Interviewer: This site mixes exposed aromatic and aliphatic side chains with scattered charges, so a binder has to cover greasy surface while satisfying polar neighbours. The target is a Mov34/MPN/PAD-1 family protein from Hyphomicrobiales.

Its sequence is: MTAISIDPNIWSIVSRHLLQTRSEKEQAAFLFGQYEADLSTIQVIDHQLMTDRDFASQSGDYLELQDTTRAHLIKRAHMQRACLIEVHSHPGSHRAAFSTFDFLGLQETVPHMQWRLRGQPYVAIVVAGNTFDALVWTVAARHPTALHAINAGERALSPTNLSVERWKGIKNDSF

The starting design, a 63-residue helical minibinder, is: SFFRRLREYLGEEKAKEIMKLAKKAHDRFPDSIEKQMEIISVVMELAKKGDFEGIKKYLNSFL

The two are predicted to dock like this:
């Protein structure tokens, strides 16, 4: 089972960026993580908040990064020998769950990220209200598993777990 | 992604309009991923044909 460990001050900064914004548009951030020796905990070692200029498209219902921003994040992860953890918000929701649109985006994005960052897991997190949900692709995994927890210092935060079973309903797309 | 493909087939302005309608229609079926996927598939097939008005009629039928 995979858990994330993060400095509580950093989690607070990221959460405020995602959820306490003047914009009604979805926001995003990326965390950079490294496995601890037990290969079950990902320690967050760095983060990057996305600004409006990082998006090719941004609304209350979808996000798309600029190609240059995606390339920068991948280079930064590679230089740090880190995995990427994407985080985005659902600003109109109180319970975090990935949408079907999120799933379709991840179905395209995750294989690309696994190719670009070989040997690394990939994690997606969605936040809404005081909740989150998450999906974890372990190294080379085709299908995600649930994240066990986010450990923000001494606080162990549990996911909603609303999304992992729904992922199975998504047909593979031959793009 | 879904929006990127809409944009490729229909252009930016039409894709934005369709995305808003698709979200509303999608949200009418929060407990049925099968229906949500059906809606997305029909929209994409119509978008490939450039049938913007057909997409609007289809999505509005759920609203």
């Amino acid at each position: 089972m995979t858990a994330i460990s993060i400095d509580p001050n950093i989690w607070s900064i990221v959460s405020r960026h995602l959820l306490q914004t003047r914009s009604e548009k979805e926001q995003a951030a990326f965390l950079f993580g490294q496995y601890e020796a037990d290969l079950s905990t990902i320690q967050v070692i760095d983060h990057q908040l996305m600004t409006d200029r990082d998006f090719a498209s941004q609304s209350g219902d979808y996000l798309e990064l600029q190609d240059t921003t995606r390339a920068h994040l991948i280079k930064r992860a590679h230089m740090q020998r880190a995995c990427l953890i994407e985080v985005h918000s659902h600003p109109g929701s109180h319970r975090a769950a990935f949408s079907t649109f999120d799933f379709l985006g991840l179905q395209e994005t995750v294989p690309h990220m696994q190719w670009r960052l070989r040997g690394q897991p990939y994690v997606a997190i969605v936040v809404a209200g005081n909740t989150f949900d998450a999906l974890v692709w372990t190294v080379a995994a085709r299908h995600p598993t649930a994240l066990h927890a986010i450990n923000a210092g001494e606080r162990a935060l549990s996911p909603t777990n609303l999304s992992v079973e729904r992922w199975k309903g998504i047909k593979n797309d031959s793009f | 992604s879904f929006f990127r493909r809409l944009r490729e087939y229909l252009g930016e302005e039409k894709a934005k309009e369709i995305m808003k309608l698709a979200k509303k229609a999608h949200d009418r079926f929060p407990d049925s991923i099968e229906k949500q996927m059906e809606i997305i598939s029909v929209v994409m097939e119509l978008a490939k044909k450039g049938d913007f008005e057909g997409i609007k009629k289809y999505l509005n039928s759920f609203l």

What kind of evidence do we have?

Designer: Every structure and outcome here is computed, and none is measured. Each step makes edits to the binder and is compared with the template, the best design so far.

Interviewer: Is binding preserved in the Met37 to Phe variant?

Designer: No, it's predicted to be greatly reduced. Met37, on helix 3, rests against the target's Leu104 and Ile170. With Phe, no reliable complex emerges. A rigid ring may be hard to accommodate in this starting design, but the contacts don't reveal the cause.

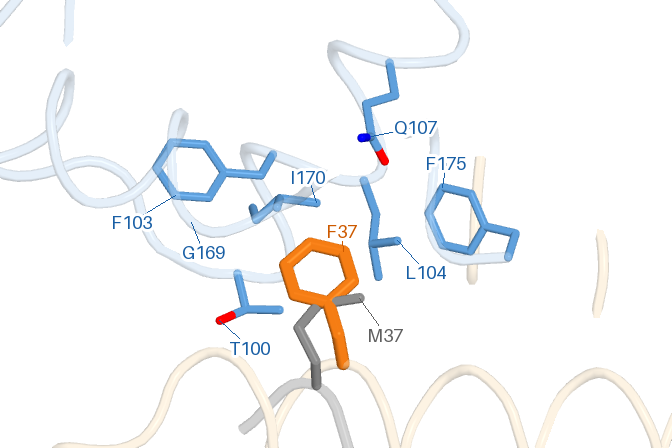
Met37 to Phe near target Leu104 and Ile170, with the old side chain gray, the new one orange and target residues blue. Dashes in these pictures mark polar contacts in a single prediction; the discussion ignores those that don't recur across predictions.

Interviewer: Before I order Met19 to Arg, His26 to Tyr and Met37 to Phe together, do they hurt binding?

Designer: No, they're predicted to help, and this becomes the template. Phe37 now spreads across the target's Thr100, Phe103, Leu104, Gln107, Ile170 and Phe175. On helix 2, Tyr26 lies against target Thr100 and Phe101 without the histidine's hydrogen bond, while Arg19 keeps Phe101 but loses Tyr62. Since Phe37 fares badly alone, its value seems to depend on one or both companion edits.

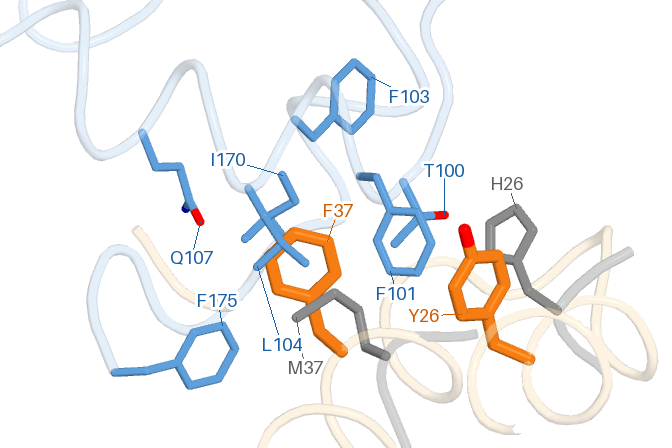
Met37 to Phe and His26 to Tyr, with target Thr100, Phe101, Phe103 and Leu104.

Interviewer: How do Phe2 to Ala and Phe3 to His affect the thermodynamic favourability of binding?

Designer: It goes down sharply in the prediction, and the binder's position becomes uncertain. On helix 1, Phe3 meets the target's Tyr62 and Phe101, whereas Phe2 only grazes Glu108. A smaller, more polar ring probably suits that aromatic patch poorly, though either edit could be responsible.

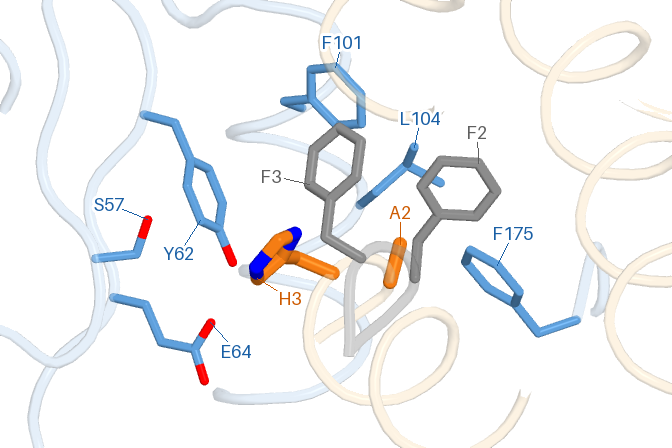
Phe2 to Ala and Phe3 to His, with target Tyr62, Phe101 and Leu104.

Interviewer: Do Phe3 to Tyr and Phe37 to Gln strengthen binding?

Designer: No, predicted binding gets much weaker, with no dependable bound arrangement. Both edits put polar groups where phenylalanines covered largely nonpolar target surface, around Phe101 and Leu104. Burying a hydroxyl or amide without a partner is costly, which may explain the loss.

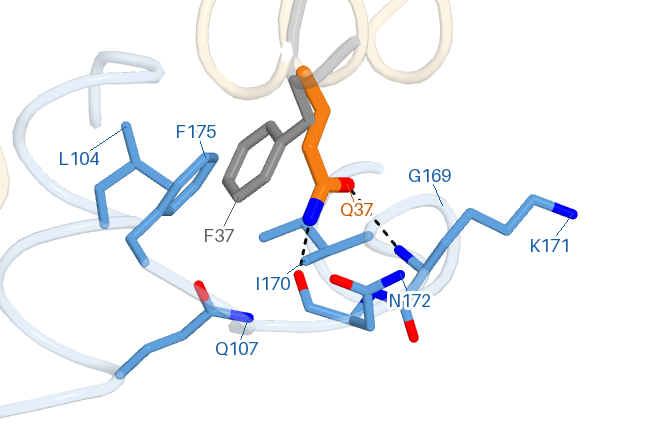
Phe37 to Gln, with target Leu104, Gln107 and Ile170.

Interviewer: Tell me what Arg7 to Tyr, Ile33 to Trp and Phe37 to Val do to affinity.

Designer: They lower predicted affinity steeply and leave the complex ill-defined. Tyr cannot replace Arg7's salt bridge to target Glu64. Trp may crowd Ile33's niche by target Thr100, Phe103 and Gly169, and Val has far less reach than Phe37. These possible costs can't be separated.

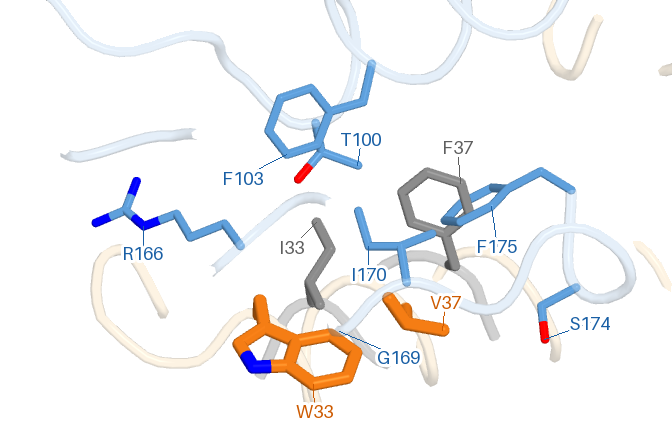
Ile33 to Trp and Phe37 to Val, with target Phe103, Gly169 and Ile170.

Interviewer: Is binding preserved with Ala22 to Leu and Lys23 to Arg?

Designer: Preserved and improved, by prediction, so both enter the template. Ala22 has no lasting contact, but Leu reaches from helix 2 to the target's Phe101. Arg23 keeps the lysine's contacts with target Asp61 and Phe101 and adds a salt bridge to Asp61. Fuller coverage of the ring and better charge pairing could both contribute.

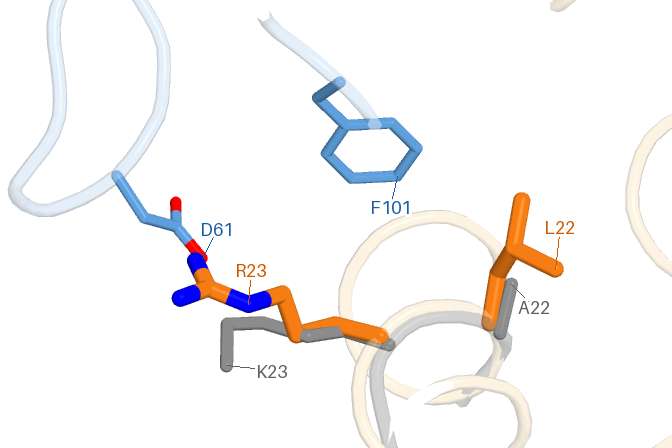
Ala22 to Leu and Lys23 to Arg, with target Asp61 and Phe101.

Interviewer: Before I put Phe2 to Tyr on the order sheet, does it hurt binding?

Designer: Yes, predicted binding suffers badly. In this template Phe2 leans on the target's Leu104, and with Tyr no convincing placement is found. The only addition is a hydroxyl, so I infer that this spot lacks either room or a polar partner for it.

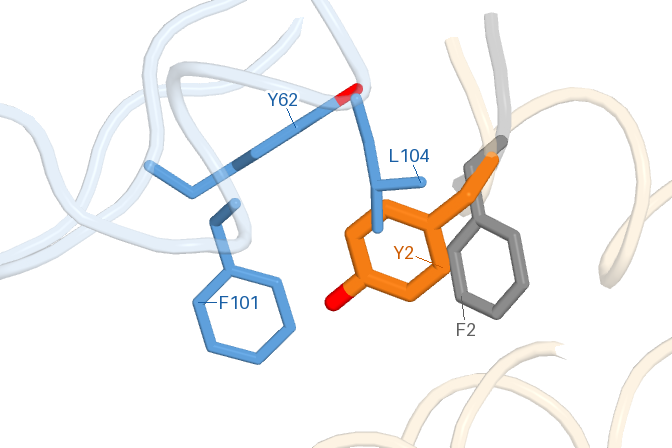
Phe2 to Tyr, with target Tyr62, Phe101 and Leu104.

Interviewer: How is the favourability of binding affected by Gln36 to Met?

Designer: Computed favourability drops a long way, and the bound arrangement is in doubt. Gln36, on helix 3, hydrogen-bonds to the target's Thr100. Met is similar in size but can't make an equivalent bond, so this position appears to need polarity despite its greasy surroundings.

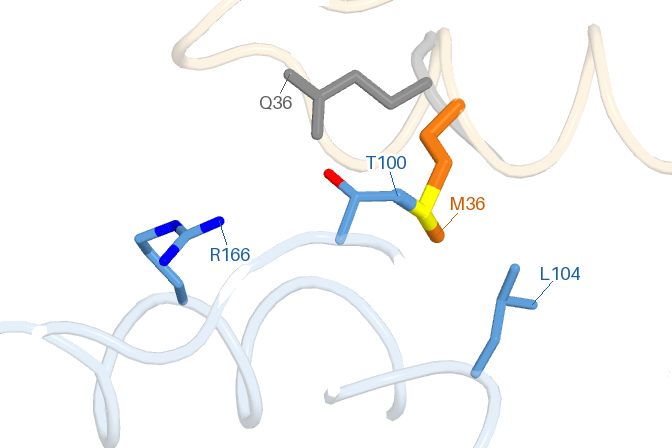
Gln36 to Met, with target Thr100, Leu104 and Arg166.

Interviewer: Does Arg19 to Met strengthen binding?

Designer: No, predicted binding stays about the same, and the template keeps Arg. Here both side chains lie against the target's Tyr62 and Phe101. That suggests the long, flexible chain matters more than the charge at its tip.

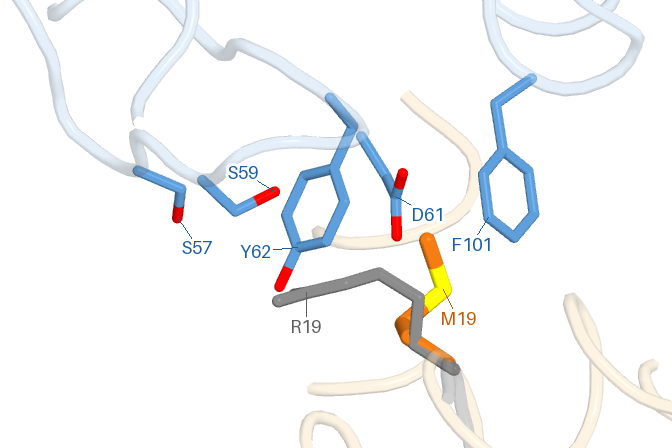
Arg19 to Met, with target Asp61, Tyr62 and Phe101.

Interviewer: Tell me what Leu22 to Glu does to affinity.

Designer: It lowers expected affinity severely, with no trustworthy complex. Leu22 helps cover the target's Phe101. A carboxylate there would probably give up water without gaining a charged partner.

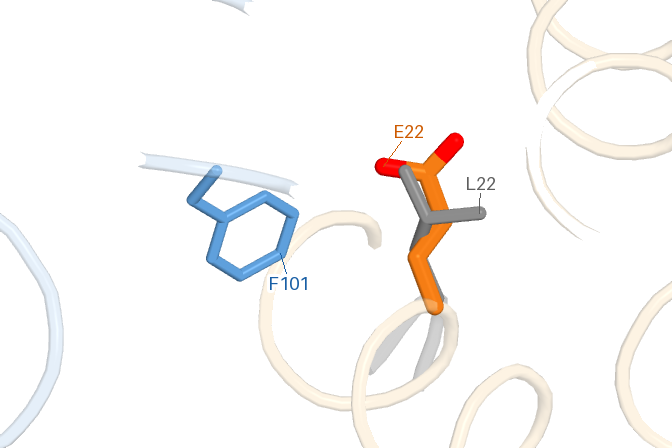
Leu22 to Glu, with target Phe101.

Interviewer: Is binding preserved with Arg19 to Trp and Glu34 to Leu?

Designer: No, it's heavily reduced in the model, which can't place the binder with confidence. Trp may be too bulky for Arg19's place beside target Tyr62 and Phe101. Leu removes an acid from helix 3 that touches target Gly169 and the positively charged Lys171. Either could account for it.

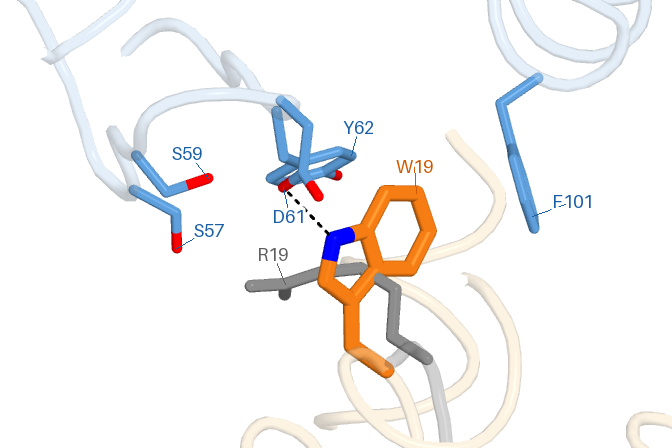
Arg19 to Trp, with target Asp61, Tyr62 and Phe101.

Interviewer: Before I order Met44 to Lys, does it hurt binding?

Designer: No, it's predicted to help, and Lys44 joins the template. Met44, further along helix 3, makes no consistent contact. Lys forms a salt bridge with the target's Asp173, hydrogen-bonds to that residue's backbone and lies against Phe175. Binder Phe2, Arg5 and Tyr9 also pick up that ring, so the lysine may help hold the target's tail in place.

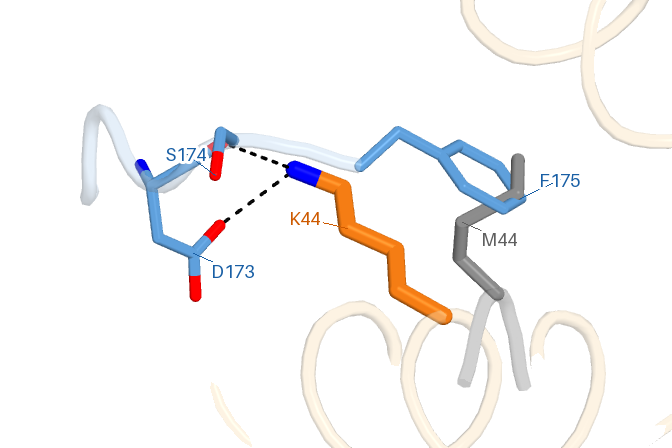
Met44 to Lys, with target Asp173, Ser174 and Phe175.

Interviewer: How do Arg7 to Phe and Lys44 to Ser affect favourability?

Designer: It goes down in the prediction. Phe7 loses the salt bridge to target Glu64 and finds no steady replacement. Ser44 touches target Phe175 and hydrogen-bonds to its backbone, but gives up Asp173. New polar contacts from binder Ser1 and Arg5 apparently don't compensate, though I can't divide the loss between the edits.

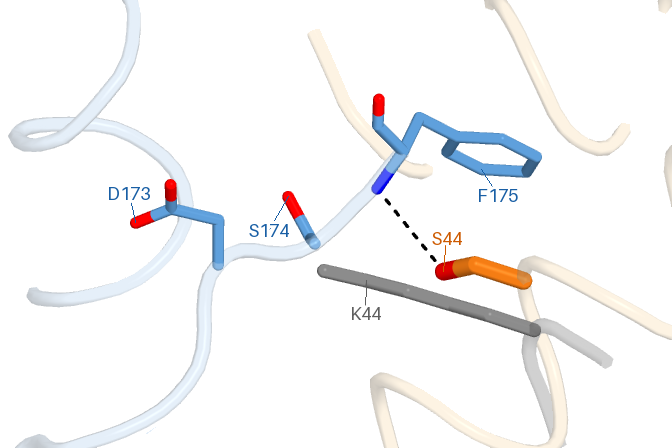
Lys44 to Ser, with target Asp173, Ser174 and Phe175.

Interviewer: Do Arg19 to Met, Tyr26 to His and Lys44 to Met strengthen binding?

Designer: No, modelled binding gets far weaker. Met44 lets go of target Asp173 and Phe175, while Met19 and His26 keep their predecessors' partners. This design differs from the earlier, neutral Met19 variant only by His26, so the size of the drop suggests that Tyr26 matters alongside Lys44. The contacts alone don't show why.

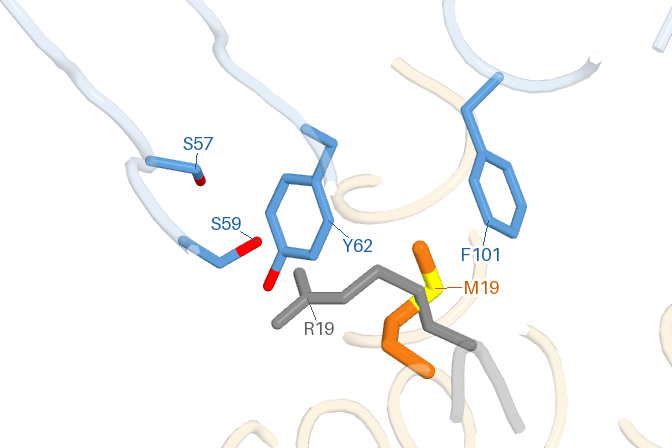
Arg19 to Met, with target Ser57, Tyr62 and Phe101.

Interviewer: Tell me what Arg19 to Met, Glu34 to Lys and Phe37 to Met do to affinity.

Designer: They lower predicted affinity greatly. Met37 retains target Leu104 and Ile170 but loses Thr100, Phe103 and Lys171. Lys34 leaves target Gly169 and may be repelled by Lys171. Met19 keeps the same contacts and was tolerated alone, so I suspect the other edits.

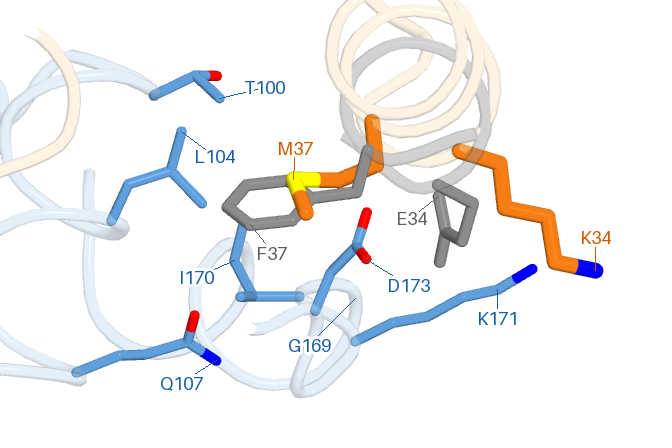
Phe37 to Met and Glu34 to Lys, with target Leu104, Gly169, Ile170 and Lys171.

Interviewer: Is binding preserved in the Arg23 to Tyr variant?

Designer: No, the predicted reduction is large. Tyr still touches the target's Asp61 and Phe101 and hydrogen-bonds to the Asp61 backbone, but the salt bridge is gone. Binder Arg19 pairs with Asp61 instead, while Lys44 loses its bridge to target Asp173. Position 23 seems to need a positive charge, and the cost may spread beyond it.

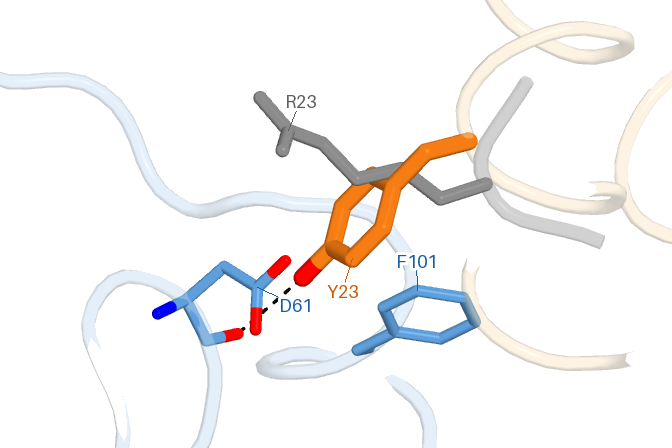
Arg23 to Tyr, with target Asp61 and Phe101.

Interviewer: Which design comes out best overall?

Designer: The template carrying Met19 to Arg, Ala22 to Leu, Lys23 to Arg, His26 to Tyr, Met37 to Phe and Met44 to Lys. It's predicted to bind far better than the start, with a confidently modelled interface.

Its sequence is: SFFRRLREYLGEEKAKEIRKLLRKAYDRFPDSIEKQFEIISVVKELAKKGDFEGIKKYLNSFL

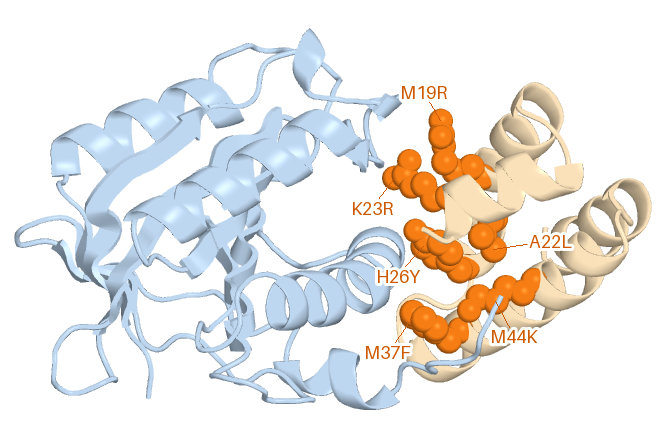
The whole final complex, with the target pale blue, the binder pale orange and side chains that differ from the start as orange spheres.

Interviewer: So what does this target want from a binder?

Designer: The predictions favor a well-fitted nonpolar centre. Binder Phe3, Leu22 and Tyr26 surround target Phe101, with a flexible Arg or Met at position 19. Phe2 and Ile40 meet target Leu104, while Ile33 and Phe37 cover target Phe103 and Ile170. Phe37 is favored only in context, apparently with Tyr26.

They also favor specific polar partners: binder Gln36 for target Thr100, Arg23 for Asp61, Lys44 for Asp173 and, less certainly, Arg7 for Glu64.

They argue against a hydroxyl on Phe2, an acid at position 22, and losing the amide at 36 or the charge at 23. Tryptophan at 19 or 33, polar rings at 3, replacing Glu34 and shrinking Phe37 also look risky, although those edits appear only in combinations.